Mutating a minibinder against a DUF2283 domain-containing protein

The starting design is a helical minibinder of 86 residues, modelled lying against a DUF2283 domain-containing protein from the TACK group.

Target sequence: MKVELDLERDILHIKIGDAAAKGLIKMSEDLYFEVDEGGGIVGIQLRNAKRHIVEGVAHRIKKLVEESDAIDEDKER

Starting binder sequence: RRRMIRRLKRIFKDALRSVLRNLKKTDPKKGELFERILEEGGFFERLDELQREAERNPEIPIAEAALAGVRIVGEALALALLAAAQ

The binder's first helix covers a largely hydrophobic patch, with its Ile11 against target Ile16 and its Phe12 against target Ile14 and Ile44. Its fourth helix runs between the target's strands and the helical stretch bearing target His52 and Arg60. All structures and binding changes here are computed from predicted interfaces, and none is measured. Each variant mutates the binder and is compared with the parent sequence, the best design so far.

1. How would binding shift if the binder took on Asp14Asn and Leu77Gln? Result: It is predicted to strengthen. In the first helix, Asn14 drops a negative charge and still rests on target Met1. In the fourth, Gln77 settles against target Val3, which leucine only grazed. Binder Val73 also gains target Val3 and Ile14, and binder Leu81 gains target Leu5. Closer seating on the strands may explain the gain, and both mutations carry forward.

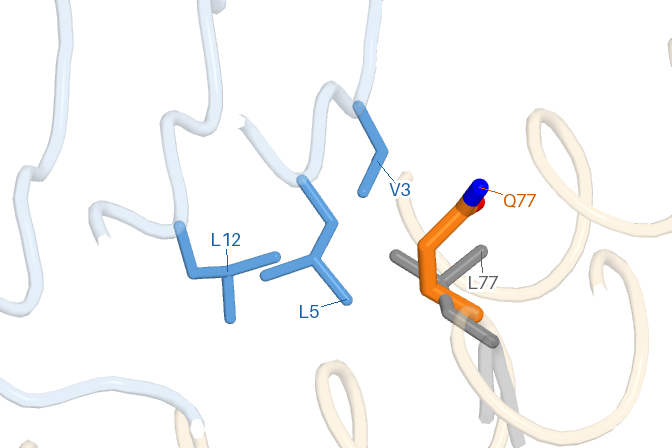
Leu77Gln near target Val3, Leu5 and Leu12, with the old side chain gray, the new one orange and target residues blue. These views use one predicted model apiece and draw its polar contacts as dashes; the discussion ignores those that don't recur across predictions.

2. What happens to binding in the Ala15Ser, Arg71Thr variant? Result: Predicted binding goes up. Ser15, in the first helix, loosens alanine's contact with target Ile14. Thr71, in the fourth, gives up arginine's hydrogen bond to target His52 and salt bridge to target Glu55. These losses do not explain the improvement, but the variant becomes the parent sequence.

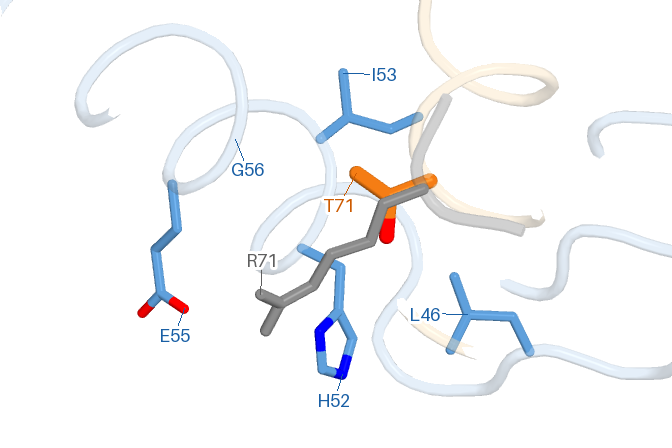
Arg71Thr with target Leu46, His52, Ile53, Glu55 and Gly56.

3. Will Gly74Ala, Glu75Arg and Ala78Glu let the binder engage the target more strongly? Result: No, less strongly, according to the model. Along the fourth helix, Ala74 now presses on target Leu12 and Ile53, Arg75 meets Ile53 where glutamate met Val57, and Glu78 also reaches Ile53. Crowding charged groups around this hydrophobic target residue may cost more than the added contact returns.

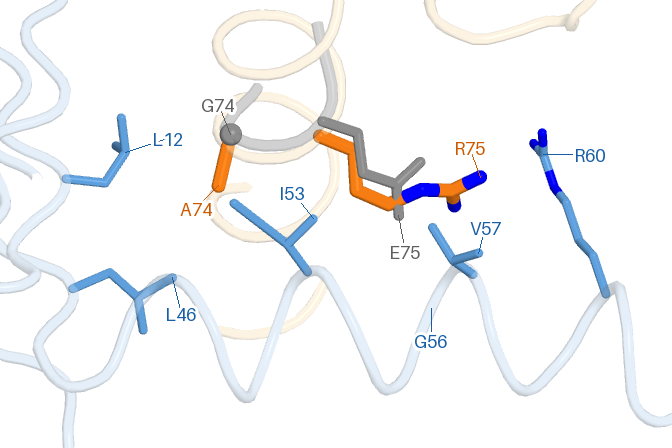
Glu75Arg and Gly74Ala with target Leu12, Leu46, Ile53, Gly56, Val57 and Arg60.

4. Should the Ser15Ala, Thr71Arg, Leu81Met variant bind worse than the parent sequence? Result: No, it is expected to bind better. Ala15, like serine, only skims the target, while Arg71 recovers its hydrogen bond to target His52. Near the end of the fourth helix, flexible Met81 keeps leucine's contact with target Leu5 and extends to Leu7. With both reversions, only Leu81Met separates this design from variant 1, which it also surpasses, so that extra reach plausibly helps. This is the new parent sequence.

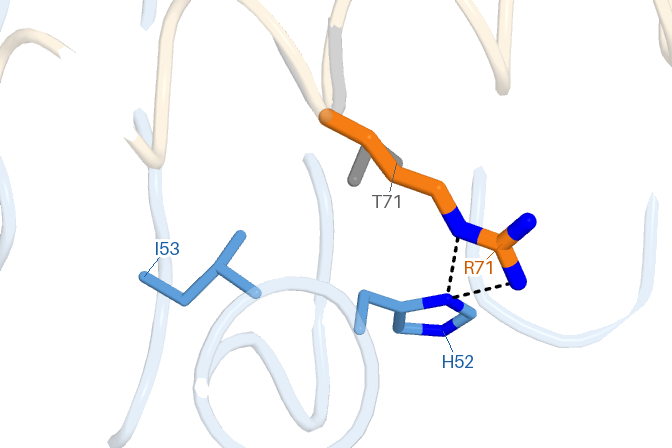
Thr71Arg with target His52 and Ile53, the old binder superimposed on the new pose.

5. Are Ile11Phe and Val19Trp together affinity-enhancing, affinity-reducing or affinity-neutral? Result: They are predicted to be strongly affinity-reducing. In the parent sequence, these first-helix residues sit against target Ile16 and Val3, respectively. With aromatic rings in their place, the model finds no reliable binding arrangement. Either ring, or both, may be too bulky.

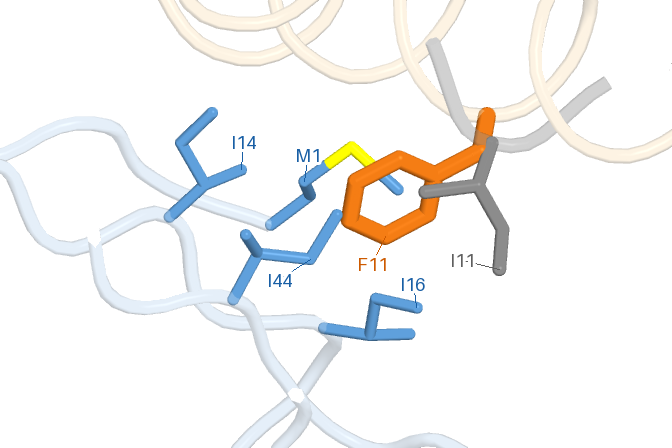
Ile11Phe with target Met1, Ile14, Ile16 and Ile44.

6. How would Leu79Ala and Leu82Glu shift binding? Result: It would weaken sharply, by prediction. Late in the fourth helix, Leu79 lay against target Arg60, whose long stem offers nonpolar surface, and Leu82 brushed target Val57 and Ile61. Neither replacement holds a lasting contact. The binder shifts and its Ile37 leaves target Leu64, suggesting that the leucines help seat it along the target's helix.

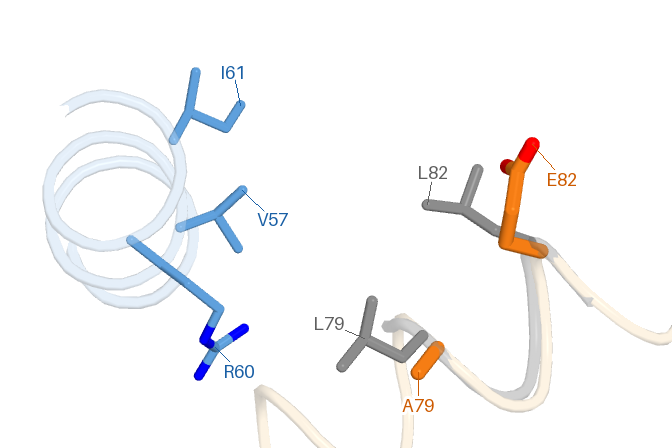
Leu79Ala and Leu82Glu with target Val57, Arg60 and Ile61.

7. What happens to binding with Ile11Leu, Leu79Asp and Leu82Arg? Result: Computed binding falls steeply, and no trustworthy pose emerges. Leu11 changes the branching of the side chain that met target Ile16. The other mutations put charges where leucines faced target Arg60, Val57 and Ile61. Aspartate might seem a natural partner for Arg60, but losing nonpolar cover may matter more.

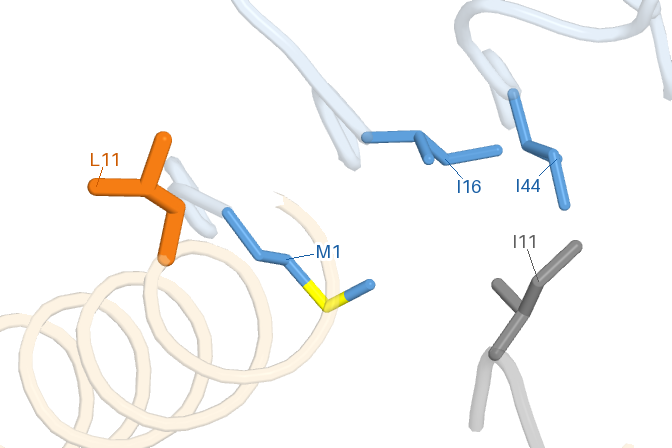
Ile11Leu with target Met1, Ile16 and Ile44, the variant superimposed on the earlier design's pose.

8. Will Ile11Val and Asn14Gly tighten the binder's hold? Result: No, predicted binding is about as strong. Val11 keeps isoleucine's branching near the backbone and its contact with target Ile16. Gly14, lacking a side chain, retains only a faint touch on target Met1. Both trims appear tolerable, and the parent sequence stays.

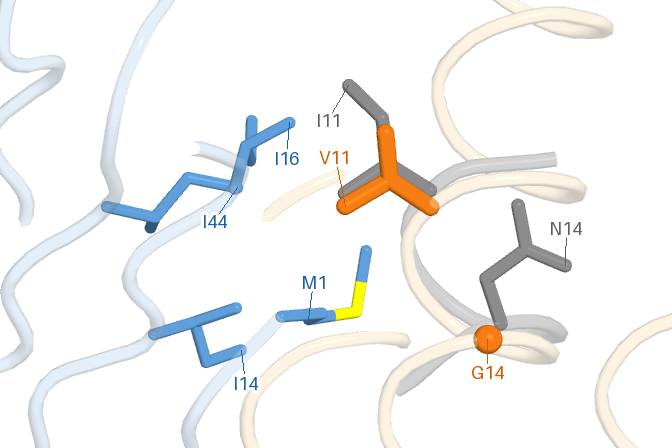
Ile11Val and Asn14Gly with target Met1, Ile14, Ile16 and Ile44.

9. Should the Asn14Leu, Val19Tyr, Gly74Met variant bind worse than the parent sequence? Result: Yes, it is expected to bind far worse. Leu14 still meets target Met1, but Tyr19 largely loses valine's contact with target Val3. Where glycine barely reached target Leu12 and Ile53, Met74 pushes in among them and target Leu5, Leu46, Ala49 and His52. Binder Val73 leaves target Val3 and binder Ile37 leaves target Leu64, so the added bulk may wedge the surfaces apart.

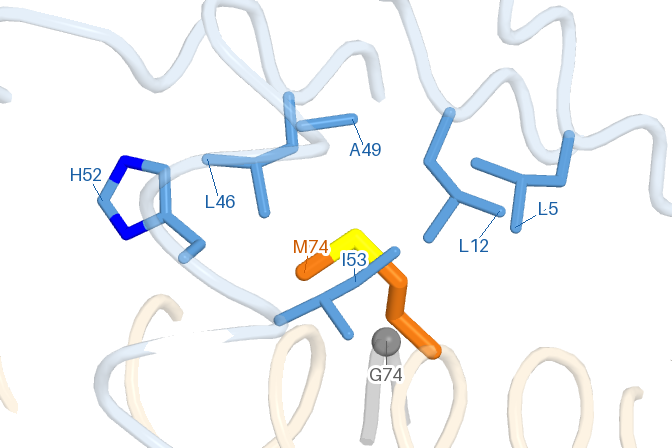
Gly74Met with target Leu5, Leu12, Leu46, Ala49, His52 and Ile53.

10. Do Ala78Trp and Leu79Phe enhance affinity, reduce it or leave it alone? Result: They reduce modelled affinity. Trp78 leans on target Ile53, which alanine only skimmed, but Phe79 fails to keep leucine's contact with target Arg60. Binder Glu75 also comes off target Ile53. Rigid rings may fit this stretch of the target's helix poorly.

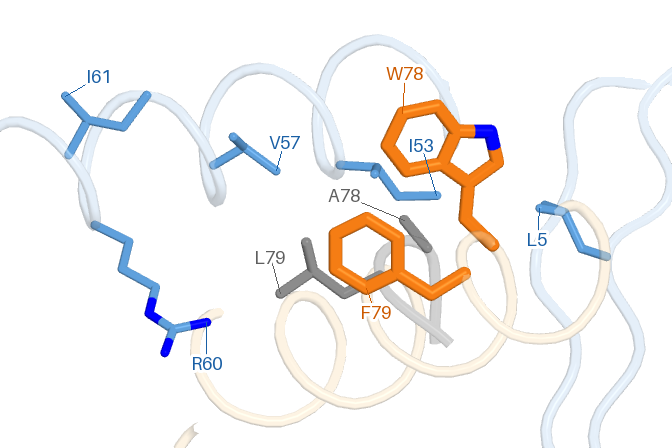
Ala78Trp and Leu79Phe with target Leu5, Ile53, Val57, Arg60 and Ile61.

11. How would binding shift with Ile62Val and Gln77Arg? Result: The prediction is that it weakens. Val62, early in the fourth helix, loses isoleucine's light touch on target Met27. Arg77 keeps the contact with target Val3, hydrogen-bonds to its backbone and reaches target Leu12. Salt bridges form with target Glu55 and Arg60, yet contacts with target Ile53 and Leu64 disappear. The polar gains may not repay that lost packing.

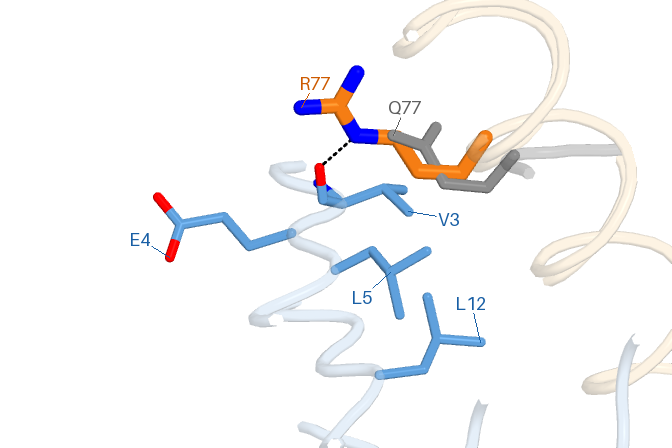
Gln77Arg with target Val3, Glu4, Leu5 and Leu12.

12. What happens to binding in the Gly74Met, Glu75Leu, Gln77Trp variant? Result: It is predicted to drop a long way. Met74 again enters the space by target Leu12, Leu46, His52 and Ile53. Leu75 keeps target Val57 but trades Ile53 and Gly56 for Arg60, while Trp77 adds target Leu5 to Val3. Binder Leu67 meanwhile loses target His52, hinting that the enlarged fourth helix no longer seats properly.

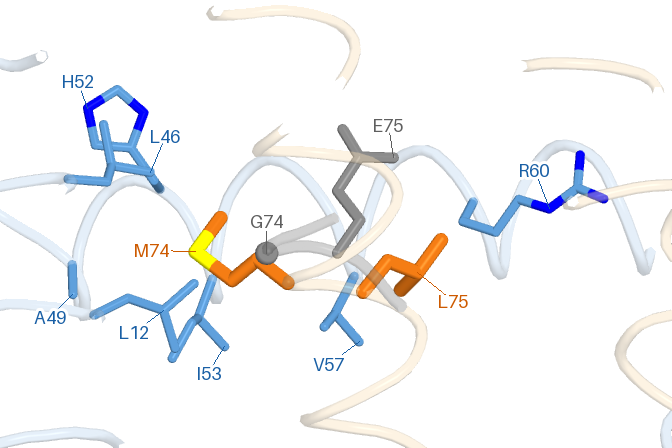
Gly74Met and Glu75Leu with target Leu12, Leu46, Ala49, His52, Ile53, Val57 and Arg60.

13. Will Ser18Gln, Ala63Pro and Arg71Glu let the binder engage more strongly? Result: No, the model predicts much weaker binding and cannot place the binder with confidence. Ser18 hydrogen-bonded to the backbone of target Met1, Ala63 rested on target Met27, and Arg71 bonded to target His52. Glutamine may be too long, proline can disturb a helix, and glutamate brings like charge toward target Glu55. Any of these could be responsible.

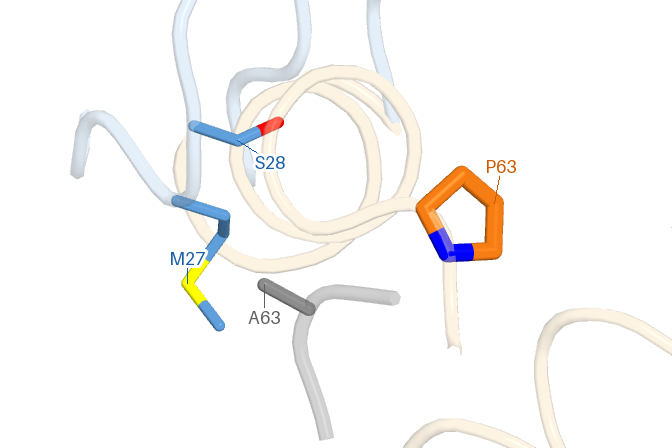
Ala63Pro with target Met27 and Ser28, the variant superimposed on the earlier design's pose.

14. Should Phe12Val and Met81Ile leave the binder worse off? Result: Yes, predicted binding is much worse. The ring of Phe12 covered target Ile14 and Ile44, whereas Val12 makes no consistent contact. Ile81 keeps target Leu5 but falls short of Leu7. Both mutations withdraw hydrophobic reach, and fresh contacts from binder Ala15 and Val70 apparently cannot compensate.

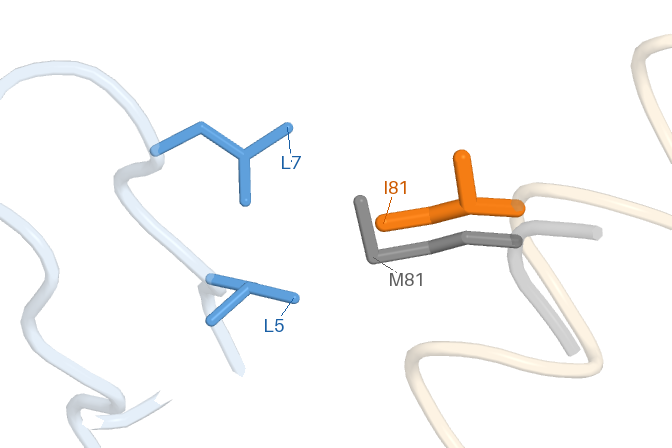
Met81Ile with target Leu5 and Leu7.

15. Is the combination Leu67Asn, Arg71Tyr, Leu79Ile affinity-enhancing, affinity-reducing or affinity-neutral? Result: It is computed to be heavily affinity-reducing. Asn67 leaves target His52 to touch Leu31 and hydrogen-bond with Ser28. Tyr71 preserves the hydrogen bond to target His52 and adds Leu46. Ile79, though leucine's isomer, loses target Arg60. The new bonding may not offset the two leucines' lost packing.

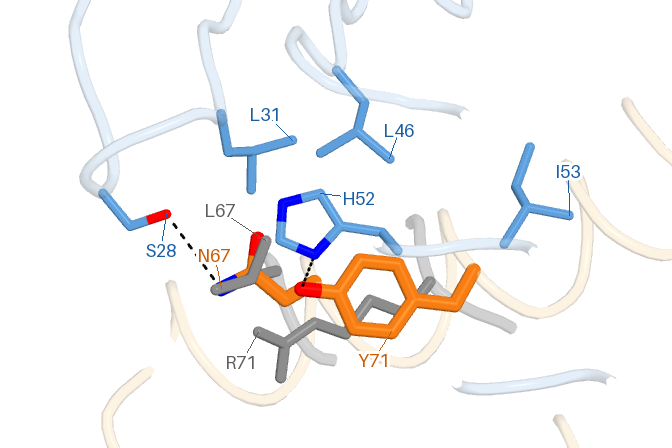
Arg71Tyr and Leu67Asn with target Ser28, Leu31, Leu46, His52 and Ile53.

16. How would binding shift if the binder took on Val70Ala and Leu79Ala? Result: It is expected to weaken. Ala70, midway along the fourth helix, still touches target Leu46 but offers less hydrophobic surface than valine. Ala79 again loses target Arg60. Binder Glu75 forms a salt bridge with that arginine while leaving target Ile53, which seems insufficient to make up the loss.

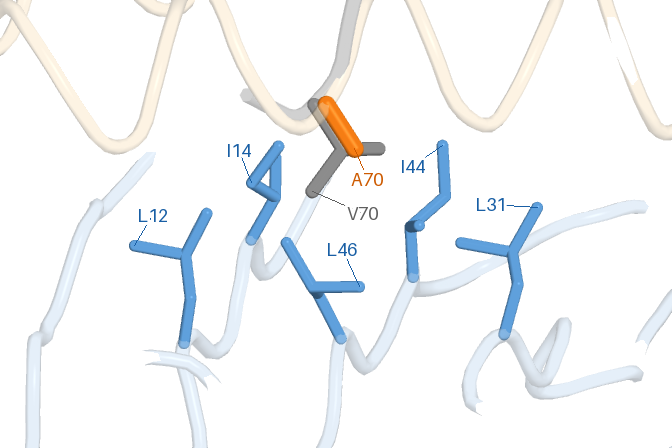
Val70Ala with target Leu12, Ile14, Leu31, Ile44 and Leu46.

The best design overall is variant 4, which differs from the start by Asp14Asn, Leu77Gln and Leu81Met. It has a confidently modelled interface and far better predicted binding.

Final binder sequence: RRRMIRRLKRIFKNALRSVLRNLKKTDPKKGELFERILEEGGFFERLDELQREAERNPEIPIAEAALAGVRIVGEAQALAMLAAAQ

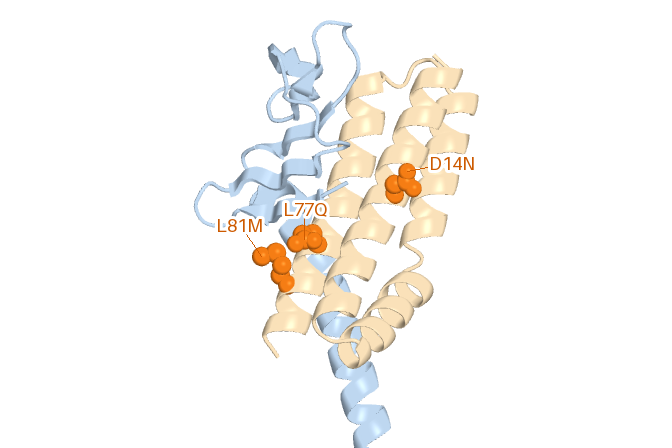
The whole final complex, with the target pale blue, the binder pale orange and side chains that differ from the start as orange spheres.

For this target, the predictions favor closely fitted hydrophobic side chains, although most mutations come in groups and individual roles remain inferences. On the binder's first helix, that means isoleucine or valine at 11 for target Ile16, phenylalanine at 12 for target Ile14 and Ile44, and compact valine at 19 for target Val3. Ser18 supplies a bond to the target backbone.

On the fourth helix, they favor Leu67 by target His52, Val70 on target Leu46, Gln77 on target Val3 and Met81 spanning target Leu5 and Leu7. Binder position 71 can accommodate arginine or threonine. Gly74 and Leu79 are best kept, since every variant replacing either fares worse. The predictions discourage aromatic bulk at binder positions 11 and 19, charges at 78 and 82, and giving up packing along the target's helix in exchange for salt bridges or hydrogen bonds.